Interviewer: One arginine stands out on a helix of this target, with four binder side chains gathered around it. The target is a helix-turn-helix domain containing protein from Termititenax, and the binder is a 78-residue minibinder.

Target sequence: MSDSQELQELCAILAKCCPKLSGEFLRAILTPNELRELCQRWRIIKMLAAGKAQREIAQTLKTSLCKITRGSRELQKKNSPLLQALQIRKQLRSQ

Starting binder: SEEERDEAIIKEFAKALEGAEKEVRKESPEKSEEERKEYIVTDVKILFKDFVTEEPLSGEAREELAKIAVEFIERVLQ

In silico complex, binder last:
Amino acid sequence: MSDSQELQELCAILAKCCPKLSGEFLRAILTPNELRELCQRWRIIKMLAAGKAQREIAQTLKTSLCKITRGSRELQKKNSPLLQALQIRKQLRSQ
Amino acid sequence: SEEERDEAIIKEFAKALEGAEKEVRKESPEKSEEERKEYIVTDVKILFKDFVTEEPLSGEAREELAKIAVEFIERVLQ
Repeated sequence: MSDSQELQELCAILAKCCPKLSGEFLRAILTPNELRELCQRWRIIKMLAAGKAQREIAQTLKTSLCKITRGSRELQKKNSPLLQALQIRKQLRSQ
Repeated sequence: SEEERDEAIIKEFAKALEGAEKEVRKESPEKSEEERKEYIVTDVKILFKDFVTEEPLSGEAREELAKIAVEFIERVLQ
């Protein structure tokens, strides 16, 4: 089974999970380092969306410029899934 | 001094370009070399824009960053 097929299955399962179960699932399947990296990548995306400079982000999060640049590239893609995720976040925070 | 700050920023920029290339090549084993080059060039442009927008650089330092970015892109595209 390809990685794309595995990811599709994981996403279908997570779509049926409440936030609590989703968090427990991720903590169970990821190592602590993998989970930390996942959360850091999300923090990077939020700070980029807030207009923070890459050097400021690197200093604040104690991470490398290359990880921040990767986030910026993914945000700039046409129909960026990260940009769509930020719109969902905005809607959730307004509720 | 201003010159010392400019030199440090130029060195940081050059290091950031090397880091970006290394990360793209490490994380994208499934992509063609052409796709990897496209990503690297995109990251160089993003880094250049960030450094020149957010740093209080002299005109000379700004031109040096542009030279470094162009030379890096040319090497990558060879």

What else makes up the site?

Designer: That arginine is the target's R73, near its T69 and R70. Further along lie its L65 and C66, then A53, Q54 and R55. The binder faces them with two helices and adjoining loops. Structures and outcomes here are computed rather than measured, with each effect drawn from comparing predicted interfaces. Every substitution is in the binder, and each variant is built on and compared with the incumbent, the best design so far.

Interviewer: What does A16G+D43N+E55R do?

Designer: A16, in helix 1, grazes the target's L65. D43, in helix 2, touches target T69 and forms a salt bridge with R73, while the loop residue E55 pairs with target R55. Predicted affinity is far lower, and the binder has no reliable placement. Removing two acids that face arginines is a plausible cause, though glycine may also loosen the helix.

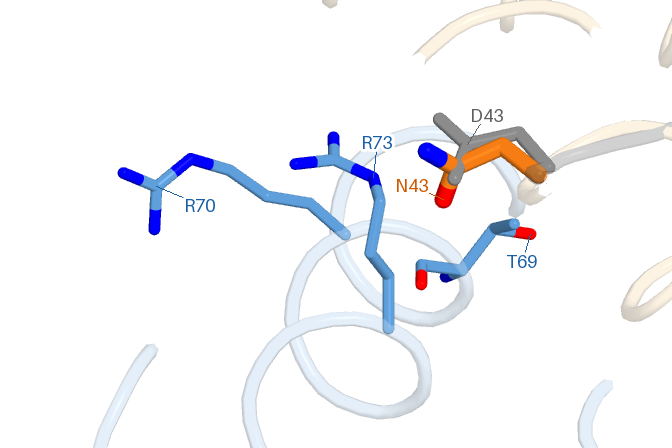
D43N near target T69, R70 and R73, with the variant laid onto the earlier pose, the old side chain gray, the new one orange and target residues blue. Each close-up shows one of several predicted models, with close polar atoms joined by dashes; the text goes by what most predictions agree on, which may be fewer bonds.

Interviewer: What about G19D?

Designer: G19, in helix 1, only brushes the target's C66. The variant comes out ahead in the prediction and becomes the incumbent. D19 is just as marginal a contact, and binder E27 loses its salt bridge to target R73, so the contacts don't explain the gain. Replacing glycine may steady the helix.

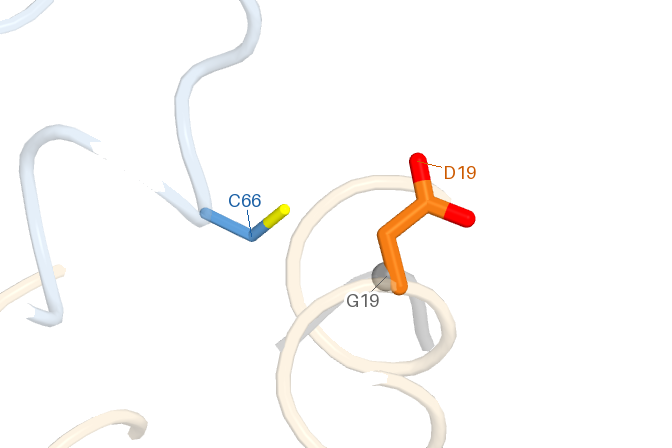
G19D beside target C66.

Interviewer: And Y39D+E54H?

Designer: Both are in helix 2. Y39 lies against the target's R73 and hydrogen-bonds to its K77, and E54 touches its A53. Predicted affinity is much higher, so both carry forward. D39 forms a salt bridge with R73, H54 stays against A53, and binder E12 and A16 settle onto target L65. The new charge pair may help, but neither substitution is tested alone.

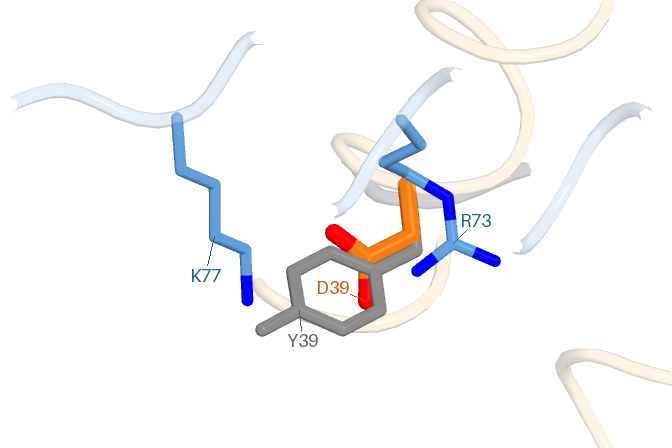
Y39D with target R73 and K77.

Interviewer: How does A20L+E27D+L47F fare?

Designer: A20, in helix 1, skims target C66, the loop's E27 pairs with target R70 and R73, and L47, in helix 2, rests on target T69. This one falls far behind in the prediction. L20 gains contact with C66, but the shorter D27 makes neither salt bridge. F47 meets target L65 while binder E12 and A16 lose it, suggesting that the ring crowds them out.

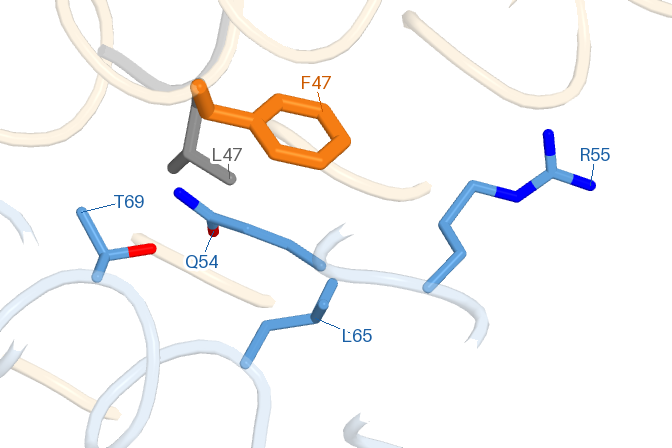
L47F among target Q54, R55, L65 and T69.

Interviewer: What happens with D50S?

Designer: D50, in helix 2, lies against the target's Q54 and hydrogen-bonds to its backbone. Predicted affinity is lower. Serine keeps both contacts, so the reason is uncertain, but a carboxylate may accept that bond better and suit the positive surroundings.

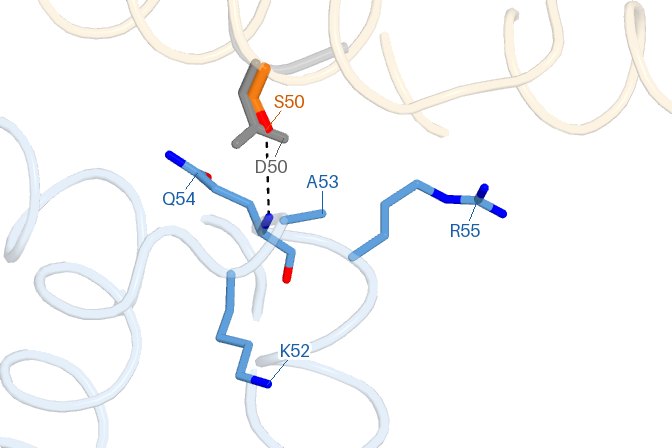
D50S near target K52, A53, Q54 and R55.

Interviewer: And E12R?

Designer: E12, in helix 1, touches target L65 and forms a salt bridge with target R55. The variant comes out far behind in the prediction. Two positive charges now sit close together, and binder A16, F51 and E55 lose packing too. Repulsion probably pries this end of the interface apart.

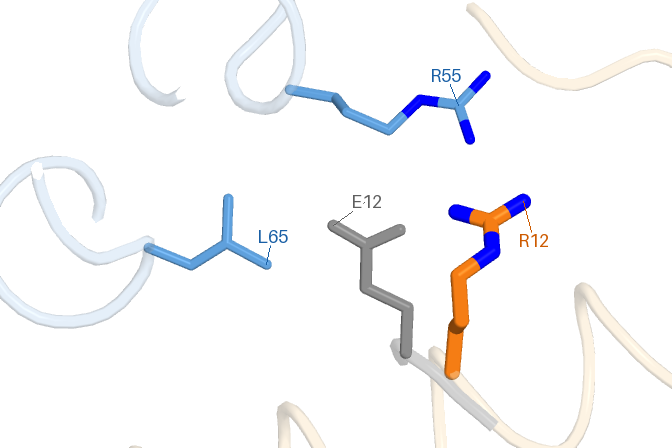
E12R with target R55 and L65.

Interviewer: What does D19E+H54G give?

Designer: D19 grazes the target's C66, and H54 leans on its A53. Predicted affinity is much lower. E19 remains peripheral, while G54 gives up A53 and merely brushes target R55. Binder E12 and A16 also leave target L65. Glycine may remove support at the end of helix 2, though E19 could contribute.

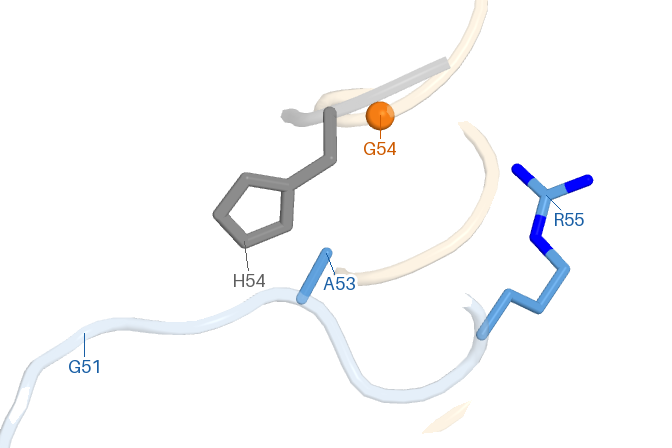
H54G near target G51, A53 and R55.

Interviewer: How about A16R+D39E+E55R?

Designer: A16 sits against target L65, D39 pairs with target R73, and E55 with target R55. In the prediction, this lands far behind. R16 adds hydrogen bonds to target Q54 and T69, and E39 keeps its salt bridge, but the binder's new R55 faces the target's R55. That repulsion, perhaps with crowding at position 16, seems to outweigh the added bonds.

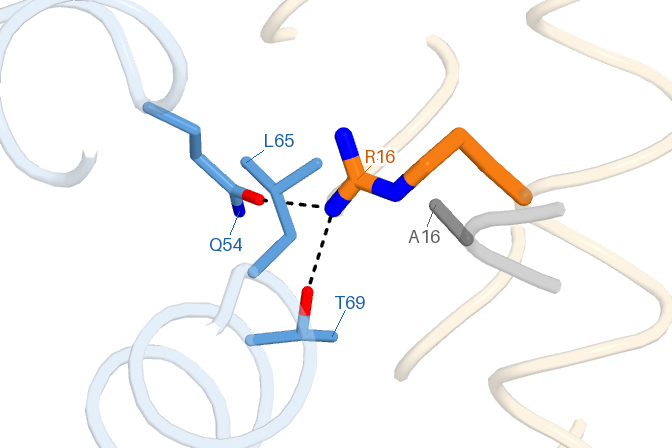
A16R with target Q54, L65 and T69.

Interviewer: And T42F+D43Y+E55R?

Designer: T42 and D43 flank the target's R73 from helix 2, with D43 supplying a salt bridge, as E55 does for target R55. Predicted affinity is far lower, and no dependable arrangement emerges. Two charge pairs are removed and two large rings added, any of which could be responsible.

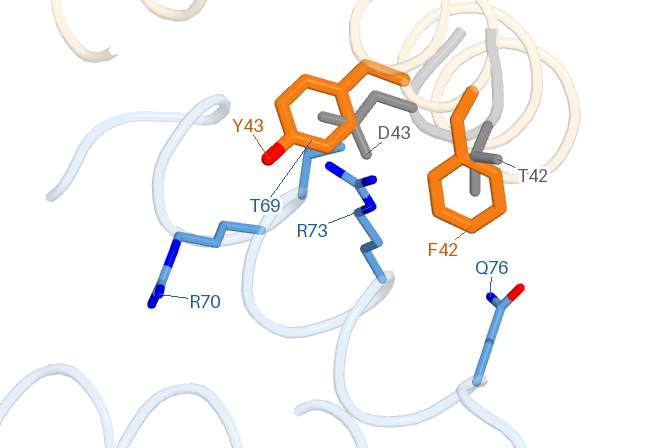
D43Y and T42F near target T69, R70, R73 and Q76.

Interviewer: What of V24E+D50L+E55A?

Designer: V24, in helix 1, scarcely reaches target R73. D50 holds the backbone of target Q54, and E55 pairs with target R55. The variant trails far behind in the prediction, with its position uncertain. Leucine and alanine side chains cannot make those polar contacts, which probably matters.

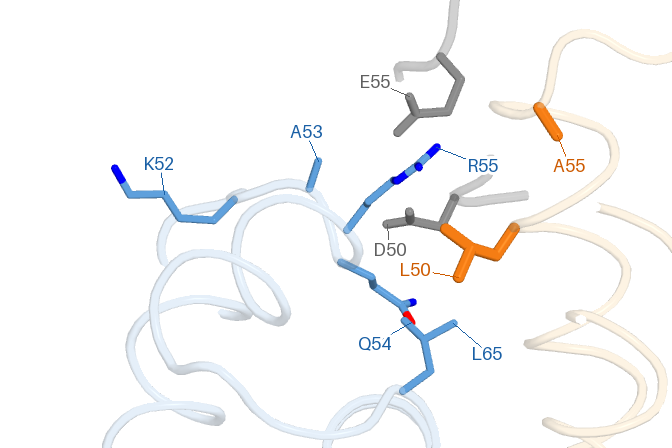
D50L and E55A near target K52, A53, Q54, R55 and L65.

Interviewer: What does E27L+I46F do?

Designer: E27 pairs with the target's R70 and R73, and I46, in helix 2, nestles among its T69, S72, R73 and Q76. Predicted affinity is much lower, again without a trustworthy complex. Leucine cannot form salt bridges, and phenylalanine may be too bulky for isoleucine's niche.

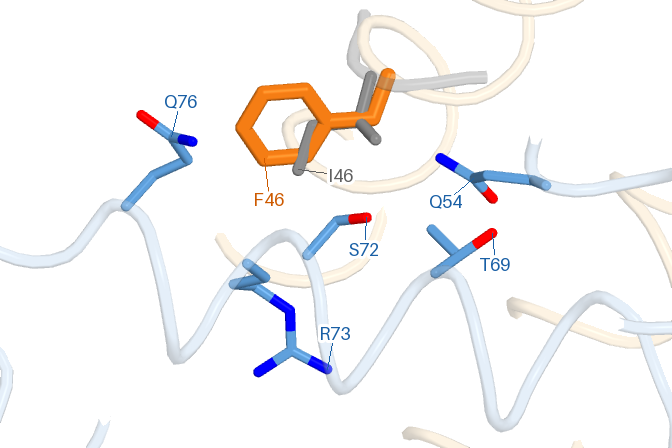
I46F among target Q54, T69, S72, R73 and Q76.

Interviewer: And V24Y+D39E?

Designer: V24 lightly touches target R73, and D39 forms a salt bridge with it. Predicted affinity is about the same, so the incumbent stays. E39 preserves the bridge and Y24 finds no consistent partner. Either acid seems acceptable at position 39, unless the two substitutions offset each other.

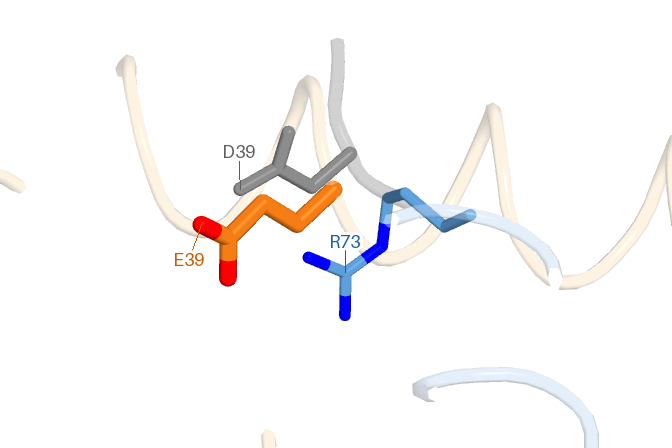
D39E beside target R73.

Interviewer: How does D19E+E23M+I46M compare?

Designer: D19 and E23 approach target C66 from helix 1, and I46 fills its niche by target T69. The prediction puts this far behind. E19 sits closer to C66 and M23 spreads over target C66, K67 and R70, but M46 loses T69. The added contacts may not repay losing an acid near positive residues and the fit of a branched side chain.

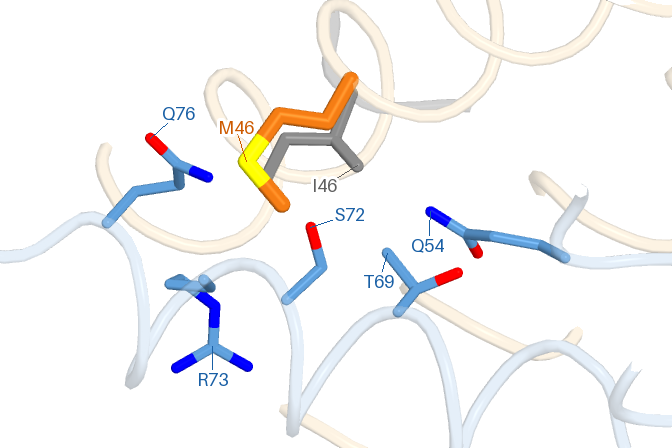
I46M among target Q54, T69, S72, R73 and Q76.

Interviewer: What about D39S+T42V+F51M?

Designer: D39 and T42 touch target R73, D39 through a salt bridge, and F51, in helix 2, contacts target R55 and L65. Predicted affinity is higher, and all three enter the incumbent. S39 and V42 still touch R73, so that bridge is dispensable here. M51 keeps only R55, while binder I9 gains R55 and L47 gains target Q54. Flexible methionine may let the helices settle differently, but the credit cannot be divided.

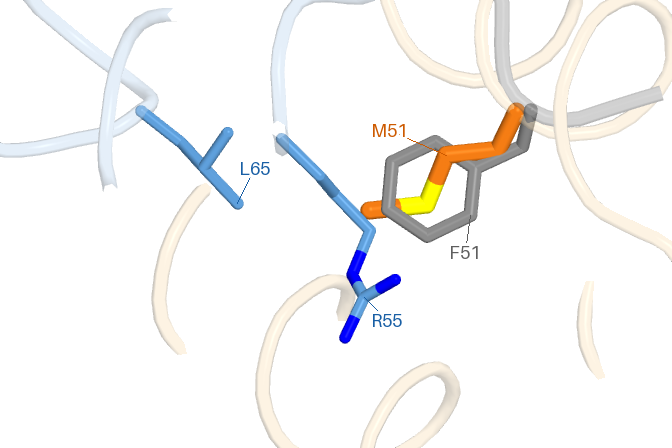
F51M with target R55 and L65.

Interviewer: And S39E+D50G?

Designer: S39 rests against the target's R73, and D50 bonds to the backbone of its Q54. The variant comes out far behind in the prediction. E39 restores a salt bridge, but G50 loses the hydrogen bond and hardly reaches Q54. Since glutamate at 39 was tolerated earlier, glycine is the likelier cause.

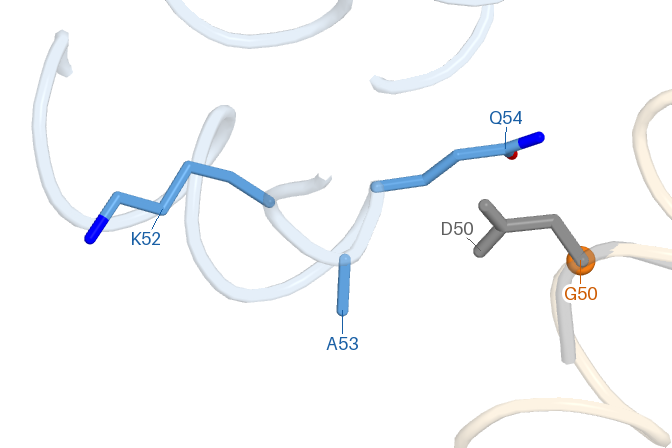
D50G near target K52, A53 and Q54.

Interviewer: What does L47E give?

Designer: L47 now lies against target Q54. Predicted affinity is far lower. E47 shifts to target T69 and hydrogen-bonds with it, but that probably cannot pay for burying a charge where leucine sat.

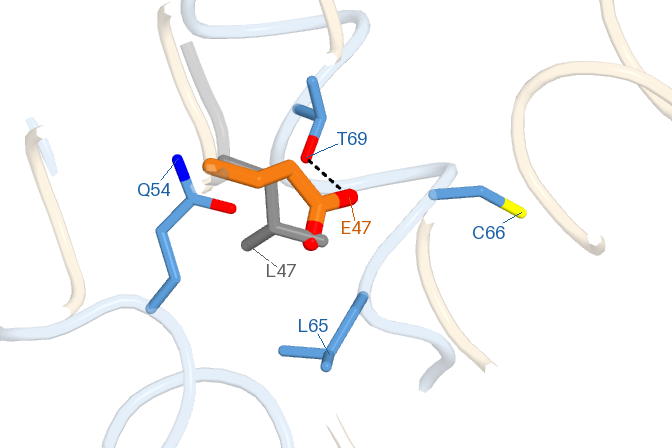
L47E among target Q54, L65, C66 and T69.

Interviewer: How about I46V+E55D?

Designer: I46 touches target T69, S72, R73 and Q76, and E55 both lies along and pairs with target R55. This comes out behind in the prediction. V46 retains only T69, and D55 keeps the salt bridge without the packing. Each is one carbon shorter, and reach appears to matter.

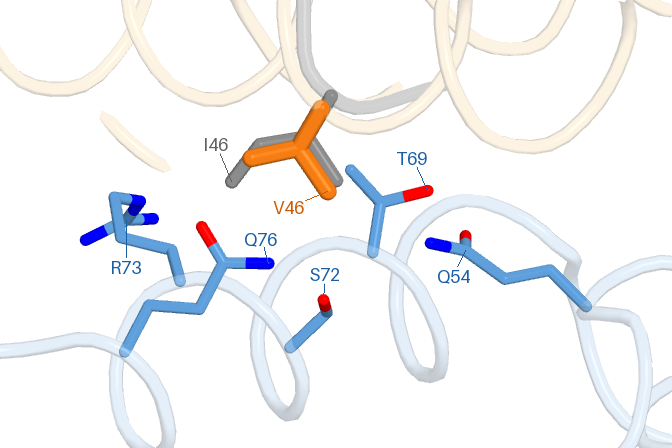
I46V among target Q54, T69, S72, R73 and Q76.

Interviewer: And A16M+S39E+M51Q?

Designer: A16 touches the target's L65, S39 its R73, and M51 its R55. Predicted affinity is much lower. M16 stays on L65 and E39 pairs with R73, but Q51 has no lasting contact, and binder I9, D19 and L47 lose theirs. Added bulk at 16 or polarity at 51 may unseat this end.

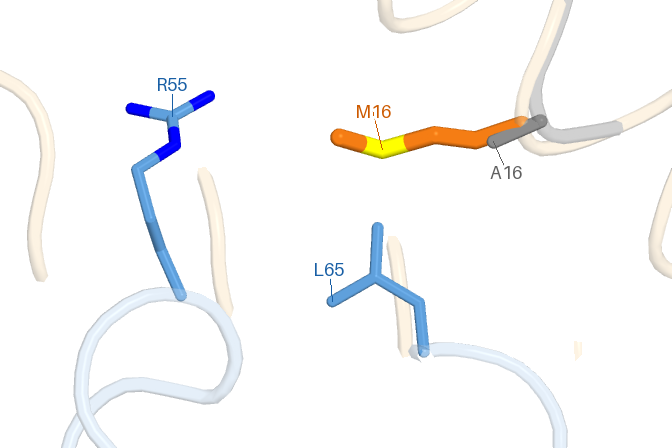
A16M near target R55 and L65, with the old binder laid onto the new pose.

Interviewer: What happens with A16L+S39W?

Designer: These small residues touch target L65 and R73, respectively. The variant finishes far behind in the prediction. Both replacements keep their partners, but binder I9, D19 and D43 lose packing. The larger side chains may hold the surfaces apart.

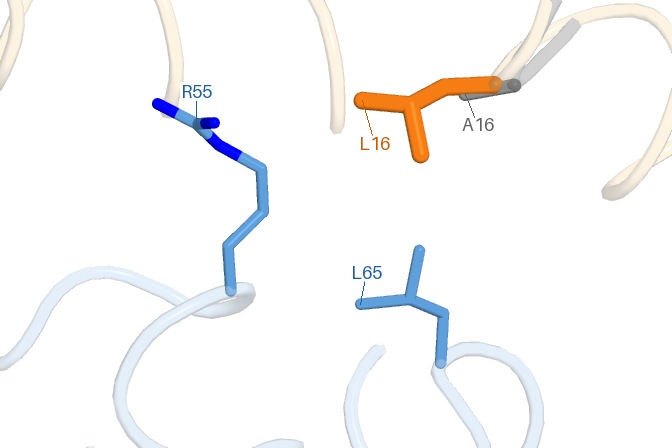
A16L near target R55 and L65, with the old binder laid onto the new pose.

Interviewer: Which design is best overall?

Designer: The incumbent, carrying G19D+Y39S+T42V+F51M+E54H. Its predicted affinity is far higher than the starting binder's, and its interface is modelled with confidence.

Final binder: SEEERDEAIIKEFAKALEDAEKEVRKESPEKSEEERKESIVVDVKILFKDMVTHEPLSGEAREELAKIAVEFIERVLQ

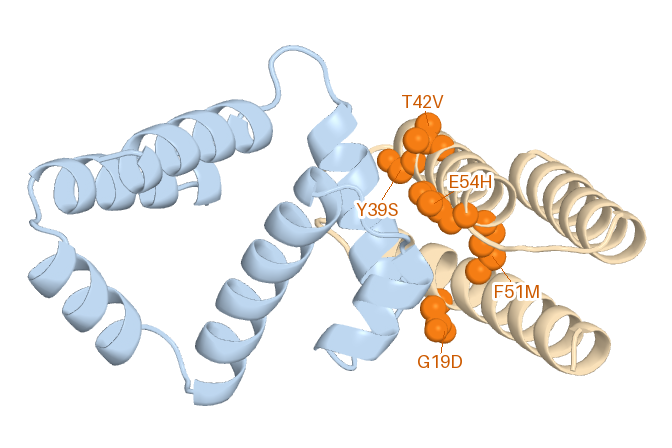
The final complex, with the target pale blue, the binder pale orange and side chains that differ from the start as orange spheres.

Interviewer: So what does this target want from a binder?

Designer: The predictions favor acids facing its arginines: binder E12 and E55 at target R55, E27 at R70, and D43 at R73. They also favor aspartate at binder position 50, bonded to the target's Q54 backbone, and aspartate over glycine at 19. Between the charges, they prefer moderately sized hydrophobic residues on the binder: I46 in the niche by target T69, L47 against Q54, and M51 against R55. Small A16 and S39, along with V42 and H54, complete the favored surface.

The clearest evidence comes from single substitutions, which argue for keeping D50 and against a positive charge at 12 or an acid at 47. The combined variants also suggest avoiding arginine at 55, bulk at 16, a different shape at 46, and glycine at 50 or 54. An extra hydrogen bond or salt bridge does not ensure higher predicted affinity when the surrounding fit suffers.